# Fitting a minibinder to the helices and sheet of PqqD

Coenzyme PQQ synthesis protein D (PqqD) from Halomonas poses a mixed chemical problem. Its site combines hydrophobic side chains on helices, a strand edge offering backbone hydrogen bonds, and a sheet face where nonpolar residues sit beside acidic ones. All structures and binding effects described here come from computational prediction, and none from a laboratory measurement.

Target sequence: MSNPLLENTALLVRTPNLIAADLDGELVMMDAQAGCYYGISGVGTRAFELLETPISIDGLVEIITHEYEVGPETCRREMQAFVQALMENGLVRPVSQ

Starting binder, 73 residues: PPKFDKNDLKLEKIGANSEEIARLLELYNILERMKKNEDVDSDEIDDELERTKREIKRIYRKLKRRQRRRRRQ

Computed backbone of the complex, before any changes:
């Protein structure tokens, strides 16, 4: 039960109360407790915007493949890796947890 | 439609000390206050908003350069 991220249909959402600013197309987020910053840009910023409300990896792929020149297989692979990194750093969490 | 760049899906984690965190928190709070007041005197608010964004960007870029130097060592 420790890997809900591996399910492409599991709903995910931004960790609440993240401090973030959009700096000319780069999203910079701060974790004051951990003493670190995170930066993402381009399609990463768009994906993180979509995570403001509950959405699955499949949902992200559906939207991103309609907005960007990318095939669904490539998008899913890259999005899975990105969301994994977000969860490992506490920036995204499963909705039911 | 924009090009899909997989490098945009790399999360950059950048360390900051407590003074840097405190300064950035202050700037983020200023930024949020300016956004809430955007209906008031747009020219002055736009100028202060841009100065605040520029200072946040300056600090963020400095931290990124510092972290890249540490990775080479």
């Amino acid at each position: 039960m420790s890997n809900p991220l591996l399910e492409n249909t599991a709903l995910l959402v931004r960790t609440p109360n993240l401090i973030a600013a959009d700096l000319d197309g780069e999203l910079v987020m701060m974790d004051a407790q951990a003493g670190c910053y995170y930066g993402i840009s381009g399609v990463g910023t768009r994906a993180f915007e979509l995570l403001e409300t509950p959405i699955s990896i499949d949902g992200l792929v559906e939207i991103i493949t309609h907005e960007y020149e990318v095939g669904p297989e490539t998008c899913r692979r890259e999005m899975q890796a990105f969301v994994q990194a977000l969860m490992e750093n506490g920036l995204v969490r499963p909705v039911s947890q | 439609p924009p090009k899909f760049d997989k490098n945009d899906l790399k999360l950059e984690k950048i360390g900051a000390n407590s003074e840097e965190i405190a300064r950035l928190l202050e700037l983020y709070n200023i930024l949020e206050r300016m956004k809430k007041n955007e209906d008031v005197d747009s020219d002055e608010i736009d100028d202060e908003l841009e100065r605040t964004k520029r200072e946040i960007k300056r600090i963020y870029r400095k931290l990124k350069r510092r972290q890249r130097r540490r990775r080479r060592q």

The binder's N-terminal loop lies across the target's helices, its short strand at positions 12 to 14 pairs with the target's strand edge, and its two helices cover the sheet. Each mutant is made from and compared with the incumbent, the best design up to that point. Mutations are always in the binder, and target residues are labelled as such.

## The binder strand and its flanks

Leu11Gln, Glu12Phe and Ala16Arg together are predicted to bind more weakly than the start. Just before the strand, Gln11 gains a hydrogen bond to target Asn89 but gives up leucine's contacts with target Tyr38 and Leu91. Phe12 preserves the strand pairing, while Arg16 loses the backbone hydrogen bond to target Gly35. An amide may suit the largely nonpolar surroundings of position 11 poorly, though its effect is not isolated.

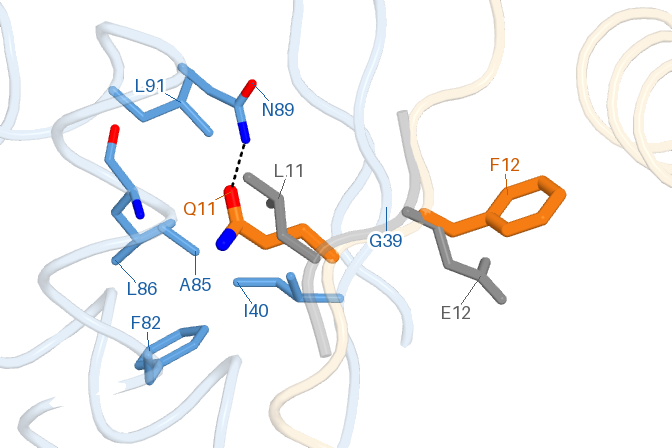
Leu11Gln and Glu12Phe near target Gly39, Leu86 and Asn89, with old side chains gray, new ones orange and target residues blue. In every panel, a dashed line is a polar contact in that particular model; the text follows the consensus of the predictions, so the two can differ.

Pro2Ser with Tyr28Trp leaves predicted binding about the same. Near the N-terminus, Ser2 adds a backbone hydrogen bond to target Glu67. In the first helix, Trp28 extends beyond target Ile19 and Ala20 to Ala21 and Met30. The extra contact brings no evident benefit, and the starting design stays.

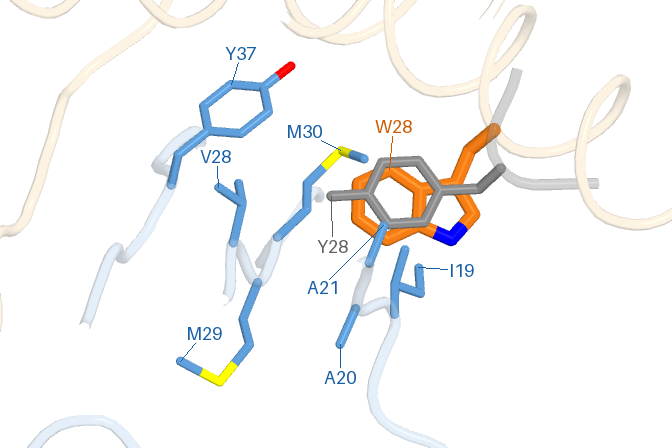
Tyr28Trp beside target Ile19, Ala20, Ala21 and Met30.

The calculation disfavors the combination of Lys10Asn, Glu12Gly and Lys13Asn. Loop position 10 remains peripheral, but Gly12 loses the backbone hydrogen bond to target Gly39, and Asn13 keeps target Tyr38 while losing Cys36. Glycine's flexibility plausibly loosens this short strand.

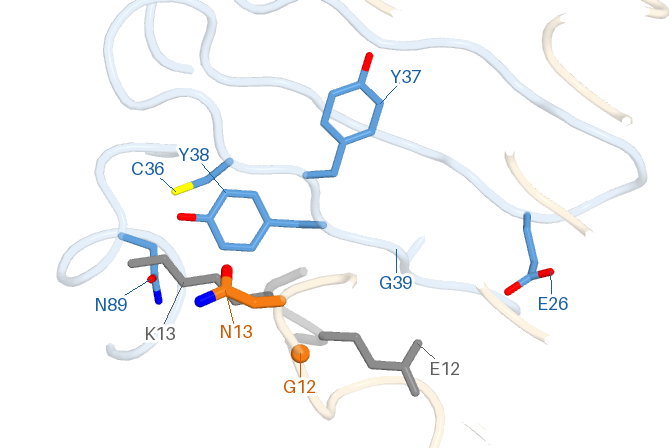
Lys13Asn and Glu12Gly along target Cys36, Tyr37, Tyr38 and Gly39.

Ala16Glu with Lys57Arg is predicted to bind more tightly and becomes the incumbent. In the second helix, Arg57 retains lysine's salt bridge to target Asp24 and its contact with target Leu23. Glu16 loses the backbone bond to target Gly35, but nearby contacts rearrange: binder Ser18 gains a backbone hydrogen bond to target Tyr37, and binder Ala22 and Leu25 reach target Met30 and Val28, respectively. The first helix may be better seated, although neither mutation can take the credit alone.

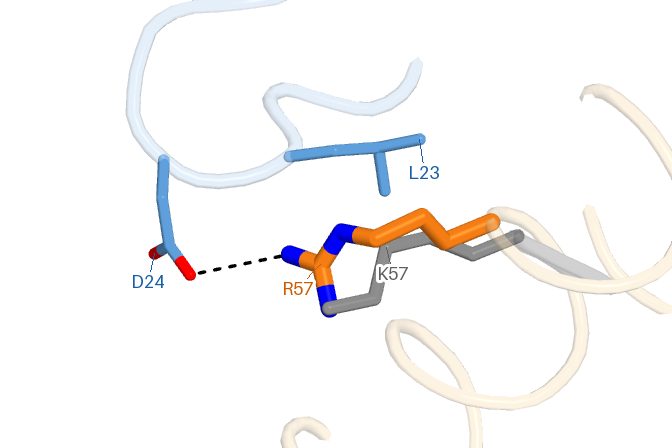
Lys57Arg next to target Leu23 and Asp24.

Asp5Lys, Lys13Ile and Gly15Pro make no appreciable difference to the prediction and are not kept. Lys5 has no stable partner, Ile13 holds target Tyr38 while losing Cys36, and Pro15 only grazes the target just beyond the strand. Binder Asp8 trades a hydrogen bond with target Ser41 for one with target Gly44, so gains and losses may cancel.

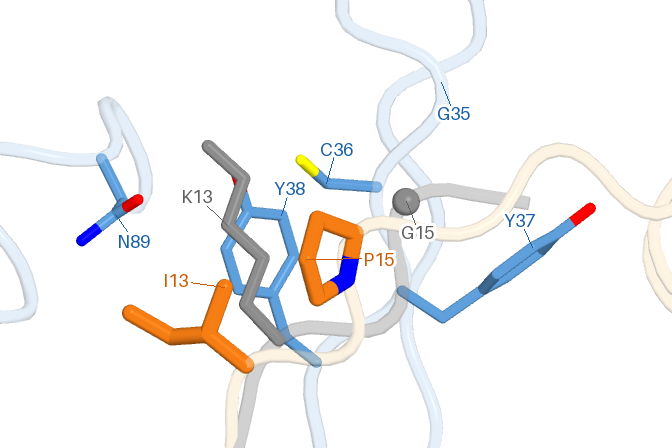
Lys13Ile and Gly15Pro near target Gly35, Cys36 and Tyr38.

With Lys10Tyr and Ile14Val, computed binding again holds level, and the incumbent stays. Tyr10 merely brushes the surface. The shorter Val14 loses side-chain contact with target Tyr37 but keeps the backbone hydrogen bond, suggesting that strand pairing matters more here than the extra carbon.

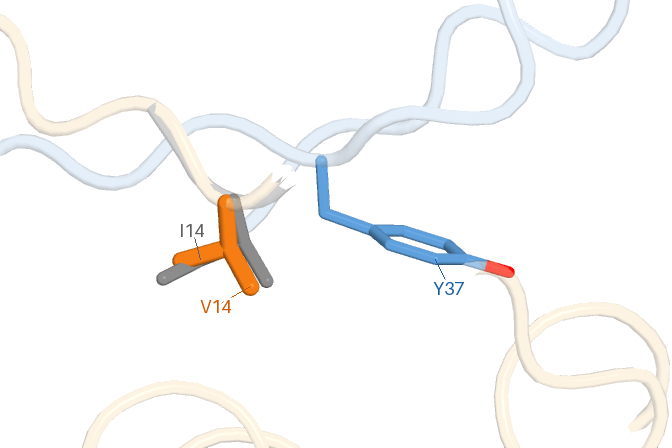
Ile14Val against target Tyr37.

## The target's helices and sheet face

Pro2Asp with Leu9Ala is predicted to bind more weakly. Leu9 reaches from the binder's loop to target Val43, Glu78, Met79 and Phe82, of which alanine retains only Phe82. Neighboring binder Asp8 also loses its hold on target Ser41. Since Asp2 makes the same contacts as the tolerated Ser2, lost hydrophobic burial at position 9 is the likelier cause.

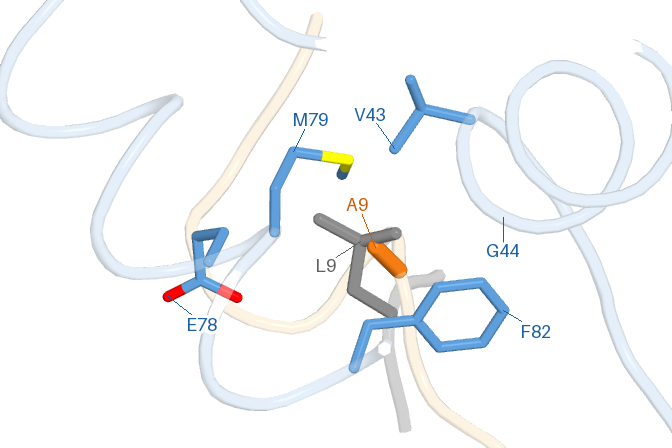
Leu9Ala among target Val43, Glu78, Met79 and Phe82.

Lys13Ile, Ser18Asn and Tyr60Phe are favored by the calculation, and all carry forward. In the second helix, Tyr60 touches target Val28 and hydrogen-bonds to the backbone of target Gly39. Phe60 gives up that bond but lies against target Val28, Tyr37, Tyr38 and Gly39, while binder Ile56 also reaches target Val28. Without a hydroxyl to accommodate, the ring may settle more snugly. Asn18 keeps serine's backbone bond and Ile13 has already appeared in a neutral mutant, which points toward Phe60 without proving it.

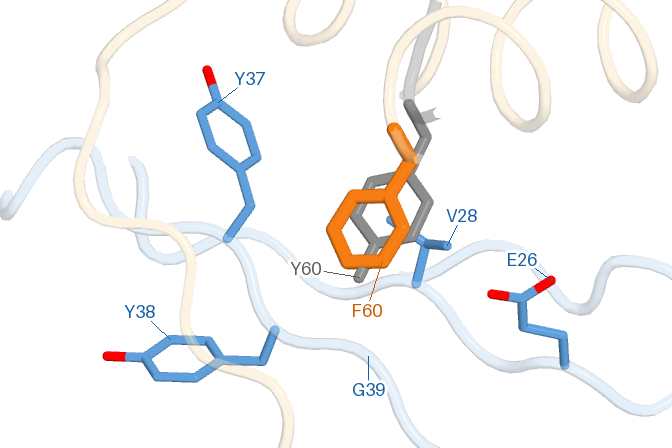
Tyr60Phe with target Val28, Tyr37, Tyr38 and Gly39.

The mutant carrying Lys10Asp, Ile21Leu and Tyr28Asp is predicted to bind more tightly and takes over as incumbent. Asp10 remains marginal, and Leu21 in the first helix meets target Tyr37 as isoleucine does. Asp28 keeps target Ala21 but loses tyrosine's contact with target Ala20 and its hydrogen bond to the backbone of target Asp22. Binder Lys53 now bonds to that backbone, giving up a salt bridge to target Asp24. Binder Glu26 reaches target Ile19, and binder Asp8 regains a bond to the backbone of target Val43. The benefit may lie in this rearrangement, since the mutated residues' own contacts do not explain it.

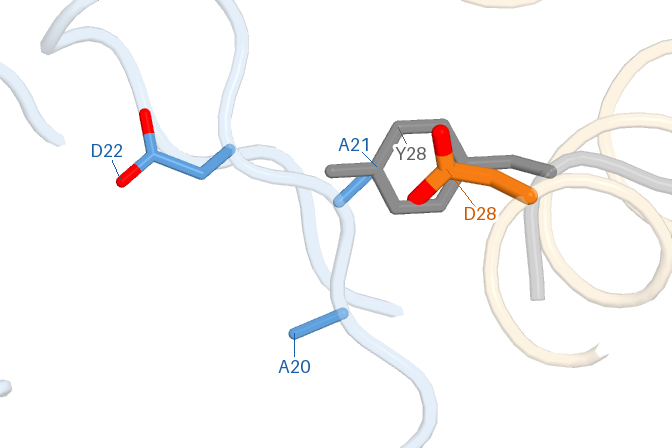
Tyr28Asp beside target Ala20, Ala21 and Asp22.

## The binder loops and the target's acidic rim

Asp5Lys, Asn17Pro and Met34Gln leave predicted binding essentially unchanged and are not adopted. Loop positions 5 and 17 make glancing contact at most, and position 34 in the first helix has no lasting contact before or after.

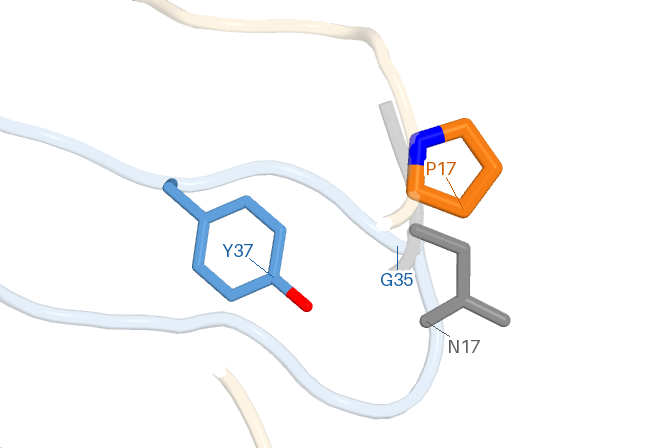
Asn17Pro near target Gly35 and Tyr37.

Asp8Gln, Ile13Ser and Lys53Asn are disfavored by the calculation. Gln8 preserves aspartate's contacts, and Ser13 still meets target Tyr38, though with less nonpolar surface to offer. In the second helix, Asn53 stays against target Leu23 but loses the hydrogen bond to target Asp22, probably for lack of reach. Either shortened side chain could contribute, as could the lost charge at position 8.

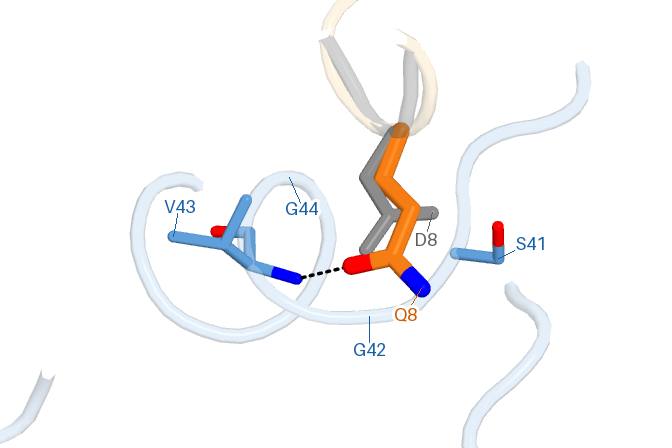
Asp8Gln beside target Ser41, Gly42, Val43 and Gly44.

Lys53Ala, Arg57Tyr and Lys64Arg give a mutant predicted to bind far more weakly. Ala53 loses the bond to target Asp22 and most of its contact with target Leu23. Tyr57 keeps target Leu23 and adds target Glu26, while position 64 goes from slight contact to none that persists. The second helix sheds two positive charges near an acidic stretch of the target, a plausible reason for the large penalty.

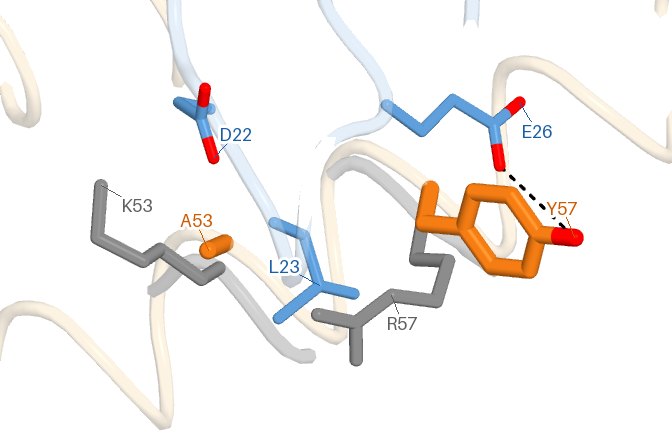
Arg57Tyr and Lys53Ala facing target Asp22, Leu23 and Glu26.

## The strand edge and the adjoining sheet

For Ile14Val, Gly15Pro and Asn17Pro, the calculation shows no real preference, so the incumbent stands. Val14 again keeps its backbone bond to target Tyr37 while losing side-chain contact. The loop prolines skim the target just as the residues they replace do.

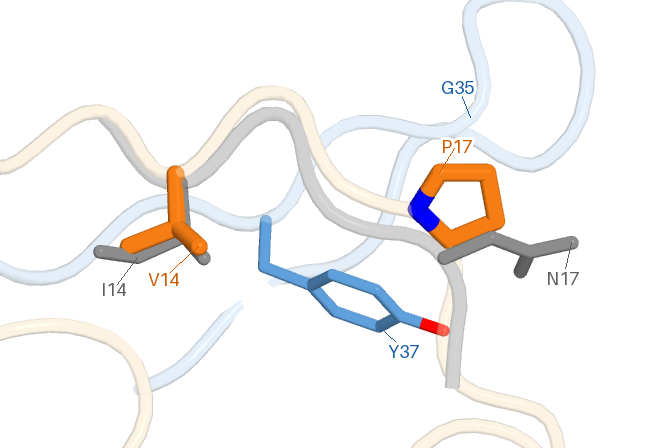
Ile14Val and Asn17Pro near target Gly35 and Tyr37.

Glu12Asp with Gly15Pro is predicted to bind about as well as the incumbent and does not replace it. Asp12 maintains the pairing with target Gly39, which uses backbone atoms and so need not depend on side-chain length. Pro15 stays at the margin.

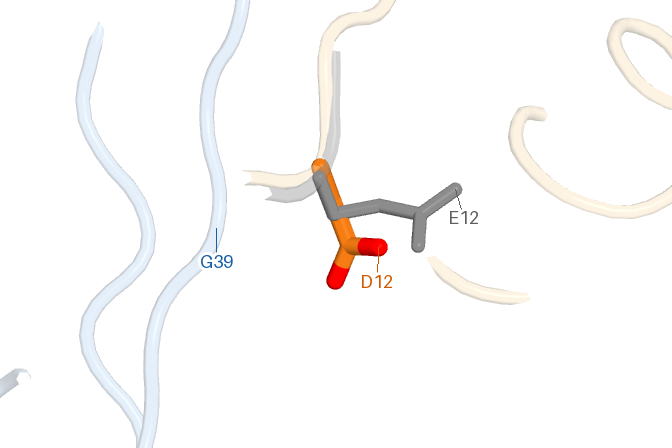
Glu12Asp opposite target Gly39.

Combining Glu12Asp, Ile14Val and Asn17Pro is also neutral in the calculation, and none is retained. The strand's backbone bonds survive, although Val14 loses side-chain contact with target Tyr37. Binder Arg61 gains a salt bridge to target Glu26, while the binder's own Glu26 leaves target Ile19.

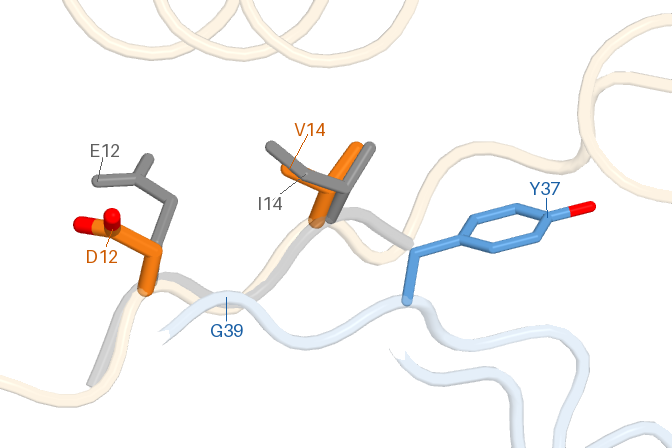
Glu12Asp and Ile14Val alongside target Tyr37 and Gly39.

Asp8Trp, Leu21Met and Phe60Asn are strongly disfavored by the calculation. Trp8 loses target Ser41 and exchanges a hydrogen bond to target Val43 for one to Gly44, while Met21 still meets target Tyr37. Asn60 loses nearly all of phenylalanine's contact with the sheet, and binder Ile56 parts from target Val28. Replacing the ring with a small polar group is the likeliest cause, though the bulky Trp8 may contribute.

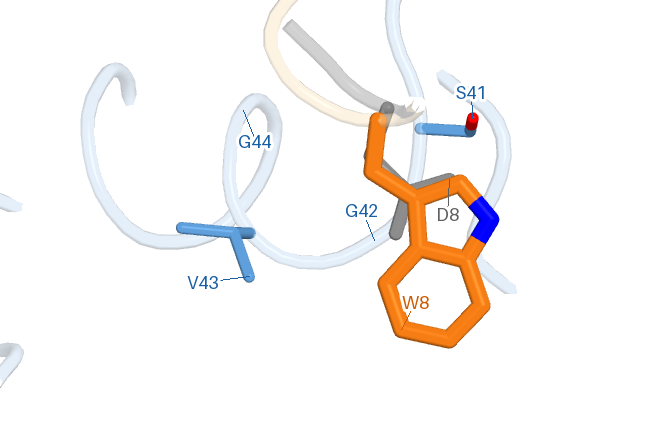
Asp8Trp near target Ser41, Gly42, Val43 and Gly44.

Glu12Asp with Asn17Pro leaves computed binding about where it is, and the incumbent remains. Both positions keep their contacts. The salt bridge from binder Arg61 to target Glu26 reappears, again without evident gain, perhaps because water competes for those charges.

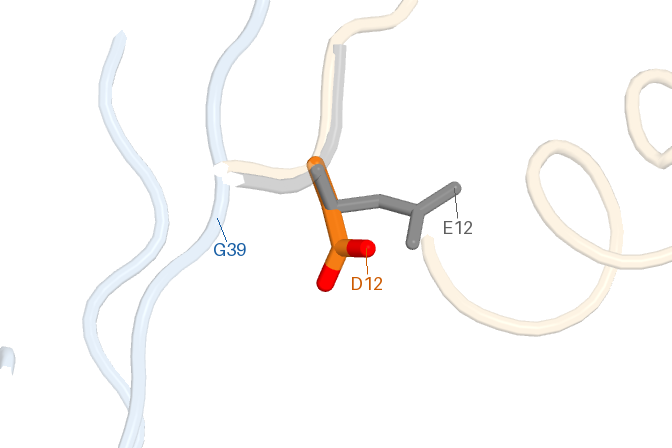
Glu12Asp beside target Gly39.

With Leu25Phe, Asp28Glu and Arg61Val, the design is predicted to bind much more weakly. Phe25 keeps leucine's contacts with target Val28, Met30 and Tyr37 and spreads to target Ile19, Ala20, Ala21 and Met29. Meanwhile, binder Ala22, Glu26 and Ile56 lose target Met30, Ile19 and Leu23, respectively, as though the ring displaces its neighbors. Glu28 still meets target Ala21. Val61 removes a positive charge near target Glu26, so crowding is only one possible explanation.

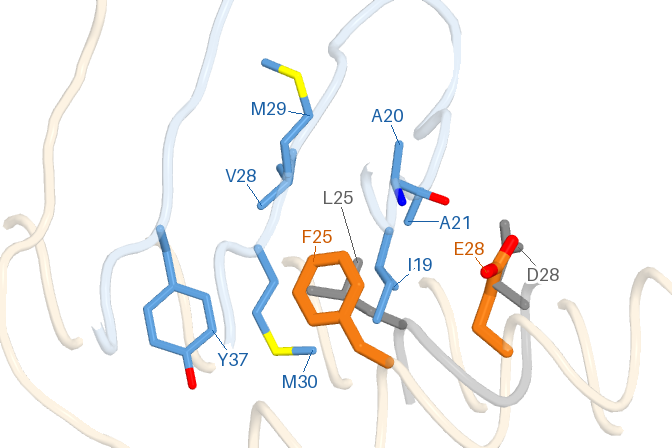
Leu25Phe and Asp28Glu over target Ile19, Ala21, Val28, Met30 and Tyr37.

## The whole interface

The best design carries Lys10Asp, Lys13Ile, Ala16Glu, Ser18Asn, Ile21Leu, Tyr28Asp, Lys57Arg and Tyr60Phe. It is predicted to bind far more tightly than the start, and its interface is modelled with confidence.

Final sequence: PPKFDKNDLDLEIIGENNEELARLLELDNILERMKKNEDVDSDEIDDELERTKREIRRIFRKLKRRQRRRRRQ

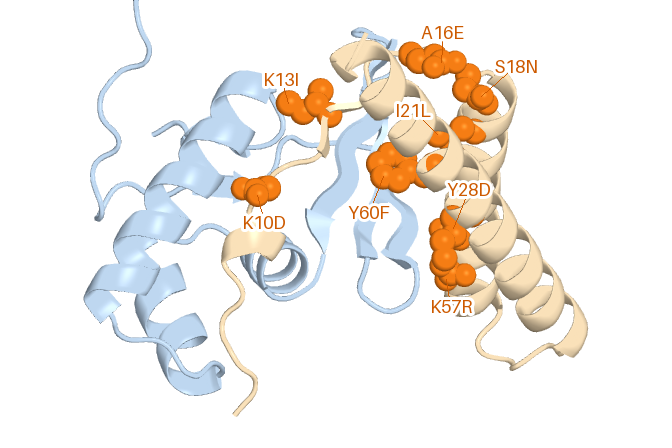
The final complex, with the target pale blue, the binder pale orange and side chains that differ from the start as orange spheres.

Against the target's helices, the predictions favor substantial hydrophobic side chains: binder Leu9 and Leu11, probably joined by Phe4, which is well embedded but never mutated. Along the strand edge, they favor intact backbone pairing from binder positions 12 and 14, where aspartate and valine, respectively, are tolerated, with Ile13 resting on target Tyr38.

Over the sheet, the favored binder places Leu25, Ile56 and Phe60 on the nonpolar patch around target Val28, and long, positively charged side chains at positions 53 and 57 beside the acidic rim.

Because the mutations come in groups, advice about single positions remains inference. The calculations argue against glycine in the strand, a small residue at 9, polar amides at 11 or 60, extra bulk at 25, and removing positive charge from the second helix. They give little reason to add contacts for their own sake, especially where a larger side chain costs its neighbors their fit.